User: Which surface of the target does this antibody Fv cover? The target is a putative chromosome region maintenance protein from Ecdysozoa, possibly a single domain.

Target: MADQATKLLDFSEKLDINLLDNIVTCMYSGSGEQQKLAQEILTHLKEHPEAWTRVDTILEYSNNLQTKYFALQILEQVIKTRWKVLPRNQCDDKRFFNKKYIVA

Starting Fv: VH: QVQLVQSGSEVKKPGASVTVSCKASGYTFPYSVVHWVRQAPGQGLEWIGWIIFIINSTNYGQKFEDRVSMTRETSISTAYMELRSLRSDDTAVYYCLTTRFRGDLISTYWGQGTLVTVSS VL: DIQMTQSPSTLSASVGDRVTITCRASQTVNDNLAWYQQKPGKAPNILIYKTSTLANGVPARFSGGGSGTEFTLTISGLQPDDFATYYCQQSYDLRVTFGQGTKVEIK

Predicted structure:
């Protein structure tokens, strides 16, 4: 379990959506130690400087509502902490504030 | 190119502590779980615990939970295992190991082992 | 903890034989089952992970099978280099466990 879960923290690899869904599910329905590890992994993933680059892929390909909620938490965090420093192209209405992200 | 190099053999008296180090080269630990496993003479493999390097999270085997501490030093890519209150049945070769994922490929790397002898 | 039980503890076989080692888990480990080979005086090497996937560089005479609680390692066409002790390992749980080992002796 631990070896697989830490794959989510490697941003040089392609995001494994099924793995992410499994770890999110484990946070909500796993045992105490499994929940603790899942929470630690997901917290570190969410706080990663490049976490926002994963949001589109999560929202498009995950079939798990809890995982999509996790992606929206990343997006909220970016808005609150990086609004002033985001590159102009990320602040464009077409890319950053696409209505499907805000409404979802 | 990945190599795990462990500290040298140790001879200890009962009641002492030992710390074994495990240094990675040709690979960064940041994403990896480092496991510690021991093997008493003529016996099988026994898992001690793991440390997740980047988040400094640990999990120990129930047998060792009161006596083991696993730490790491990120700047030198080194993991450490301390075993306290040594007794003669702690005599074993201690291994570190890690698993690397590259796409679908899985590689497991073991250190060379560190003999810890506990005797009066 | 999940207990892993191997059988047999020791087996003797001739070069060219087909041998099978069994590993039983006390509860399901899904497909999170690996096999290791260890030669005297050396660290173990991984042979198989996820029940049936050969690790890089492992000869095709090694194969793995099973699911859930019952797993096998098969060596088809045993070679002199295959004299070793073999361990199964589950990583389904947070706490890893190994089987007690199976020593393969070449006649």

Model: It covers the target's N-terminal helix and flanking loops, from Met1 to Glu13, and a helical face running from Glu33 to His44. All structures and outcomes here are computed predictions, and none is a measurement. Numbering is sequential along each chain, with binder residues marked VH or VL.

User: What happens with glutamine in place of VH Arg102, which grazes the target's Glu13?

Model: The calculation has no clear preference, so the starting design remains the running best. Glutamine grazes Glu13 too, suggesting that the charge adds little in this pose.

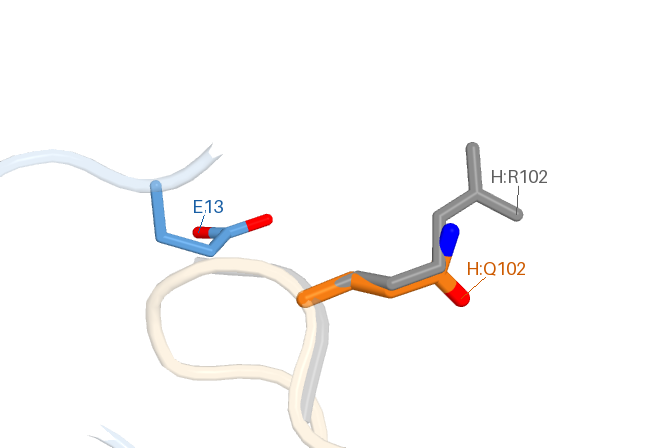
Glutamine in place of VH Arg102 beside Glu13, with the old side chain gray, the new one orange and the target blue. Throughout, dashed lines are the polar contacts of just the one model drawn; a bond that most other predictions lack is treated as absent in the text.

User: And serine in place of VL Asp93, which brushes the target's Met1 and Gln34?

Model: This candidate comes out level and is set aside. Serine brushes only Met1, and VL Leu94 loses contact with the target's Leu37, apparently at little cost.

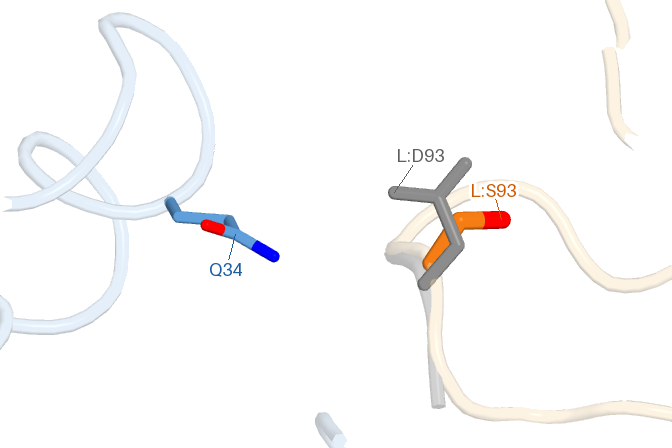
Serine in place of VL Asp93, with the target's Gln34.

User: VH Val33 rests against the target's Ala2, Asp3 and Thr6, and VH Trp50 against Ala2 and Leu37. What about isoleucine in place of Val33 with phenylalanine in place of Trp50?

Model: The pair is neither favored nor disfavored, and the running best stands. Both new side chains pack against Ala2 alone, while VL Tyr92 gains a backbone hydrogen bond to the target's Gln34, which may offset the lost packing.

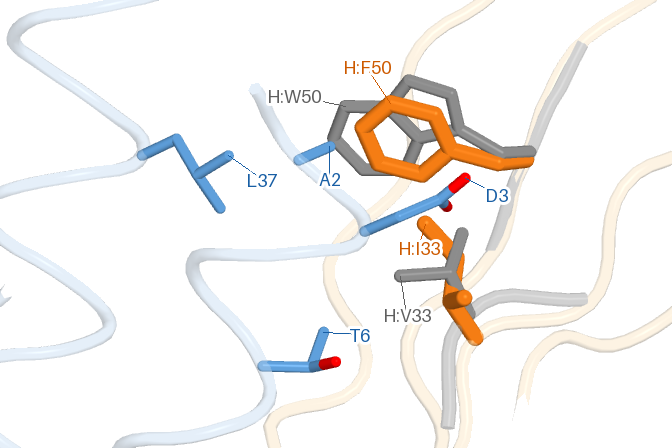
Isoleucine in place of VH Val33 and phenylalanine in place of VH Trp50, with the target's Ala2, Asp3, Thr6 and Leu37.

User: How does tryptophan fare in place of VH Phe101, which lies against the target's Asp3, Gln4 and Lys7?

Model: It is favored by the calculation and becomes part of the running best. Tryptophan touches the same residues, while VH Thr99 now packs against Asp3 and VH Gly103 gains a backbone hydrogen bond to Lys7. The broader ring probably covers this helix more fully and settles the surrounding CDR-H3 loop.

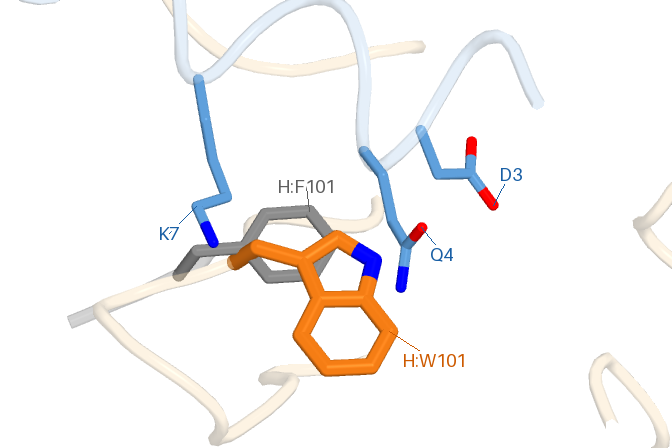
Tryptophan in place of VH Phe101, with the target's Asp3, Gln4 and Lys7.

User: Next door, VH Arg100 forms a salt bridge with the target's Asp10. What does isoleucine in place of Arg100 do?

Model: The calculation disfavors it, so arginine stays. Isoleucine finds no lasting contact, and VL Leu94 loses the target's Leu37. A hydrocarbon side chain cannot pair with a carboxylate, so the missing salt bridge is the likely cause.

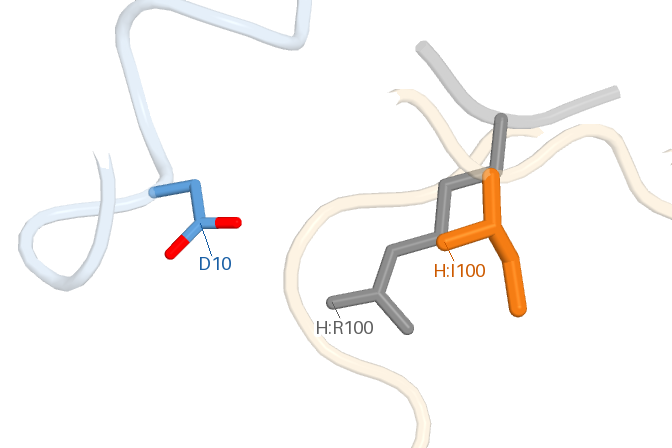
Isoleucine in place of VH Arg100, with the target's Asp10.

User: VH Gly103 makes backbone hydrogen bonds to the target's Lys7 and Glu13, and VL Leu94 sits among its Met1, Glu33, Gln34 and Leu37. What about valine in place of Gly103 with phenylalanine in place of Leu94?

Model: This candidate is strongly disfavored and is dropped. No reliable binding pose emerges, so there are no new contacts to interpret. Valine might distort a turn that needs glycine's flexibility, or phenylalanine might crowd its site, but neither can be blamed alone.

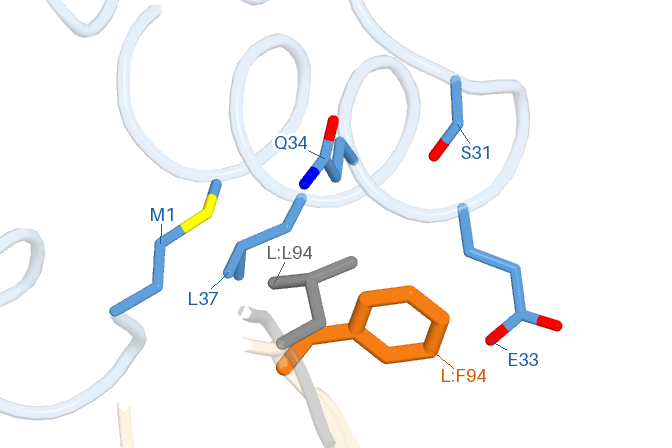
Phenylalanine in place of VL Leu94, with the target's Met1, Ser31, Glu33, Gln34 and Leu37.

User: What about lysine in place of VH Ile54, which leans on the target's His44 from CDR-H2?

Model: The calculation favors it, making this the running best. Lysine only skims His44, but CDR-H1 changes its contacts: VH Phe29 now packs against the target's Thr6, Leu9 and Asp10, while VH Tyr31 gives up its backbone hydrogen bond to Thr6 and its packing against Asp10. The benefit may be indirect, since lysine's own contacts do not explain it.

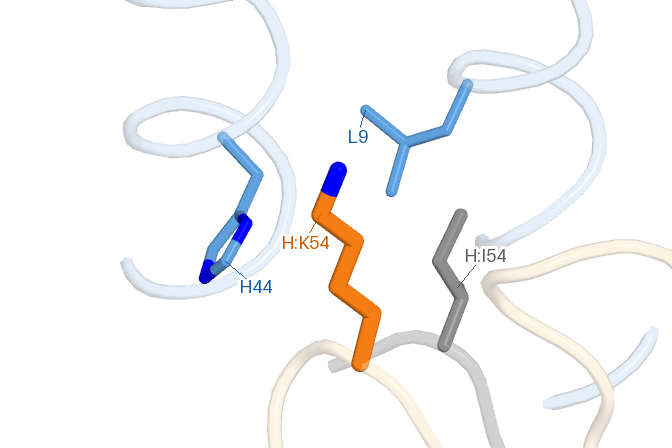
Lysine in place of VH Ile54, with the target's Leu9 and His44.

User: In CDR-L3, consider valine in place of VL Leu94 with lysine in place of VL Arg95. The leucine touches the target's Met1, Glu33, Gln34 and Leu37, and the arginine forms a salt bridge with Glu33.

Model: The pair is favored by the calculation, and both mutations are carried forward. Valine packs against just Glu33 and Gln34, lysine keeps the salt bridge, and VH Asn59 gains a hydrogen bond to Glu33. Smaller side chains may let both chains close around that glutamate, though the two mutations' shares cannot be separated.

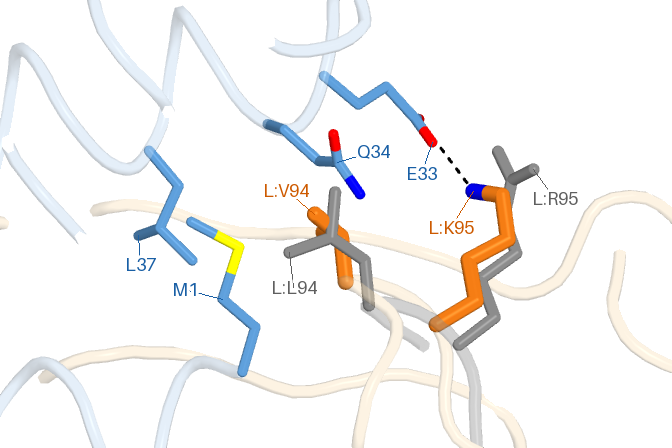
Valine in place of VL Leu94 and lysine in place of VL Arg95, with the target's Met1, Glu33, Gln34 and Leu37.

User: What comes of valine in place of VL Tyr92, which only just reaches the target's Met1?

Model: The calculation is indifferent, and tyrosine stays. Valine makes similarly faint contact, so the ring seems to contribute little.

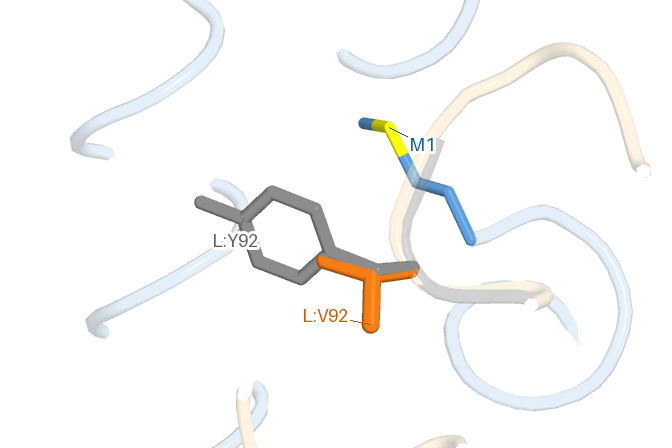
Valine in place of VL Tyr92, with the target's Met1.

User: And threonine in place of VL Ser91 with tyrosine in place of VL Asp93? Both existing residues form main-chain hydrogen bonds with the backbone of the target's Met1.

Model: The candidate roughly ties with the running best and is not adopted. Both hydrogen bonds persist, probably because they use atoms that these mutations leave unchanged.

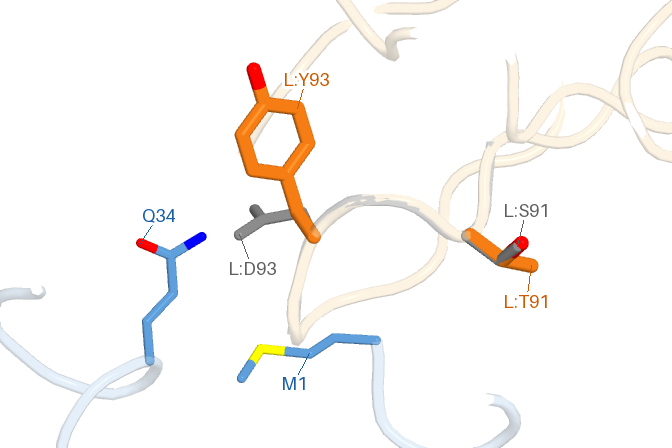
Threonine in place of VL Ser91 and tyrosine in place of VL Asp93, with the target's Met1 and Gln34.

User: Returning to VL Tyr92 and its faint contact with the target's Met1, what about serine in its place?

Model: It is neither favored nor disfavored, so nothing changes. Serine also grazes Met1, suggesting that a small polar group serves as well here.

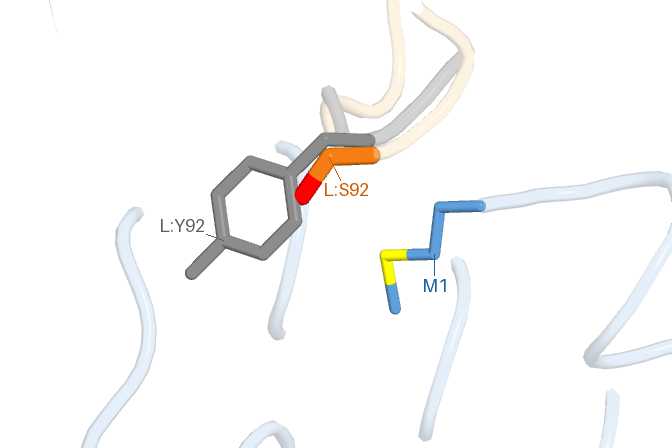
Serine in place of VL Tyr92, with the target's Met1.

User: And alanine in place of VL Tyr92, beside that same methionine?

Model: The outcome is again neutral, leaving the running best as it is. The slight contact survives, so a hydroxyl group appears unnecessary.

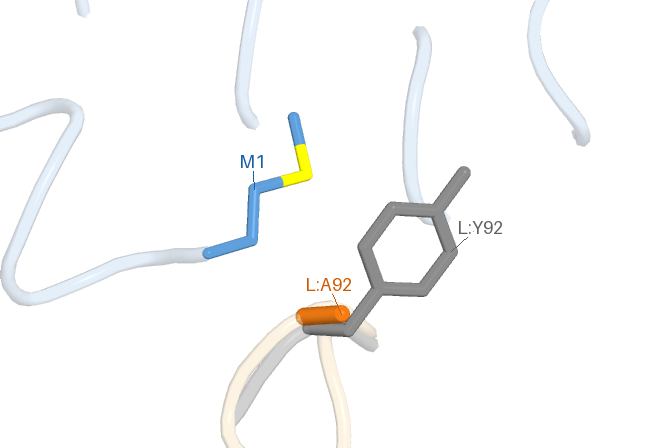
Alanine in place of VL Tyr92, with the target's Met1.

User: How about tryptophan in place of VL Tyr92 at that contact?

Model: The calculation rates it about equal, and tyrosine is retained. Even this large ring only brushes the target's Met1, which fits a position at the margin of the interface.

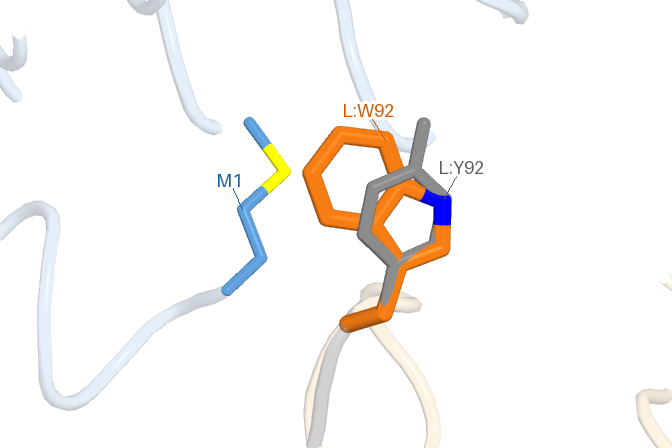
Tryptophan in place of VL Tyr92, with the target's Met1.

User: VH His35 packs against and hydrogen-bonds to the target's Asp3, while VH Asn59 hydrogen-bonds to its Glu33. What follows from lysine in place of His35 with histidine in place of Asn59?

Model: The calculation disfavors this by a wide margin, and neither mutation is kept. The Fv can no longer be placed on the target with confidence. Both hydrogen bonds may depend on side-chain length and shape, which a positive charge near an acid cannot replace, but either mutation could be responsible.

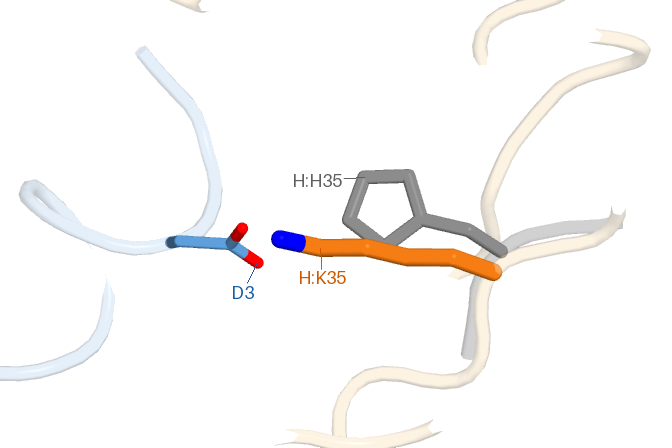
Lysine in place of VH His35, laid onto the earlier design's pose, with the target's Asp3.

User: What about isoleucine in place of VL Val94, which rests against the target's Glu33 and Gln34?

Model: It comes out about even, so valine remains. Isoleucine keeps Glu33 and trades Gln34 for Leu37, plausibly an exchange of similar worth.

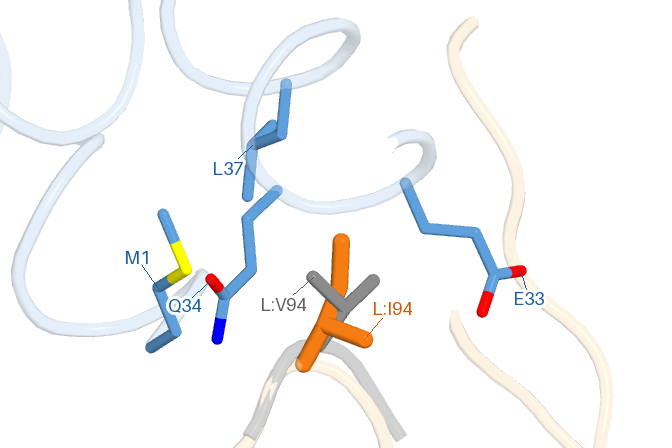
Isoleucine in place of VL Val94, with the target's Met1, Glu33, Gln34 and Leu37.

User: Which design is best overall?

Model: The calculation favors this one: VH: QVQLVQSGSEVKKPGASVTVSCKASGYTFPYSVVHWVRQAPGQGLEWIGWIIFKINSTNYGQKFEDRVSMTRETSISTAYMELRSLRSDDTAVYYCLTTRWRGDLISTYWGQGTLVTVSS VL: DIQMTQSPSTLSASVGDRVTITCRASQTVNDNLAWYQQKPGKAPNILIYKTSTLANGVPARFSGGGSGTEFTLTISGLQPDDFATYYCQQSYDVKVTFGQGTKVEIK

It carries lysine in place of VH Ile54, tryptophan in place of VH Phe101, valine in place of VL Leu94 and lysine in place of VL Arg95. It is strongly favored over the starting design, and its interface is predicted with confidence.

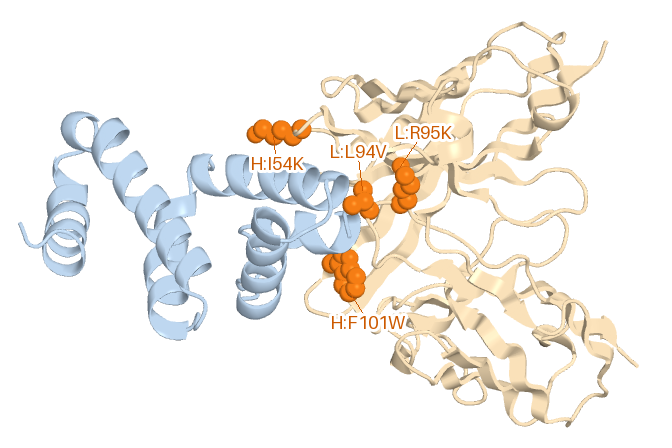
The whole final complex, with the target pale blue, the binder pale orange and the side chains that differ from the start as orange spheres.

User: What does this target want from a binder?

Model: Along the target's N-terminal helix, the predictions favor aromatic and nonpolar cover: VH Trp101 on Gln4 and Lys7, VH Phe29 and Tyr31 around Leu9, and VH Val33, Trp50 and Ile52 around Ala2 and Thr6. Near the target's His44, VH Ile55 supplies packing, while lysine is preferred to isoleucine at VH 54.

They also favor polar partners for the target's acids. VH His35 meets Asp3, VH Ser57 meets Glu40, and VH Asn59 and VL Lys95 share Glu33. Glu13 takes a backbone hydrogen bond from VH Gly103 and, in the final design, a salt bridge from VH Arg102.

At VL 94, valine or isoleucine suits the modelled site. VL 91 and 93 hold the target's Met1 through their backbones and, like VL 92, tolerate the side chains tried without gaining from them.

The predictions argue against a nonpolar replacement such as isoleucine for VH Arg100, against adding bulk at VH 103 and VL 94 together, and against jointly replacing VH His35 and Asn59 with lysine and histidine.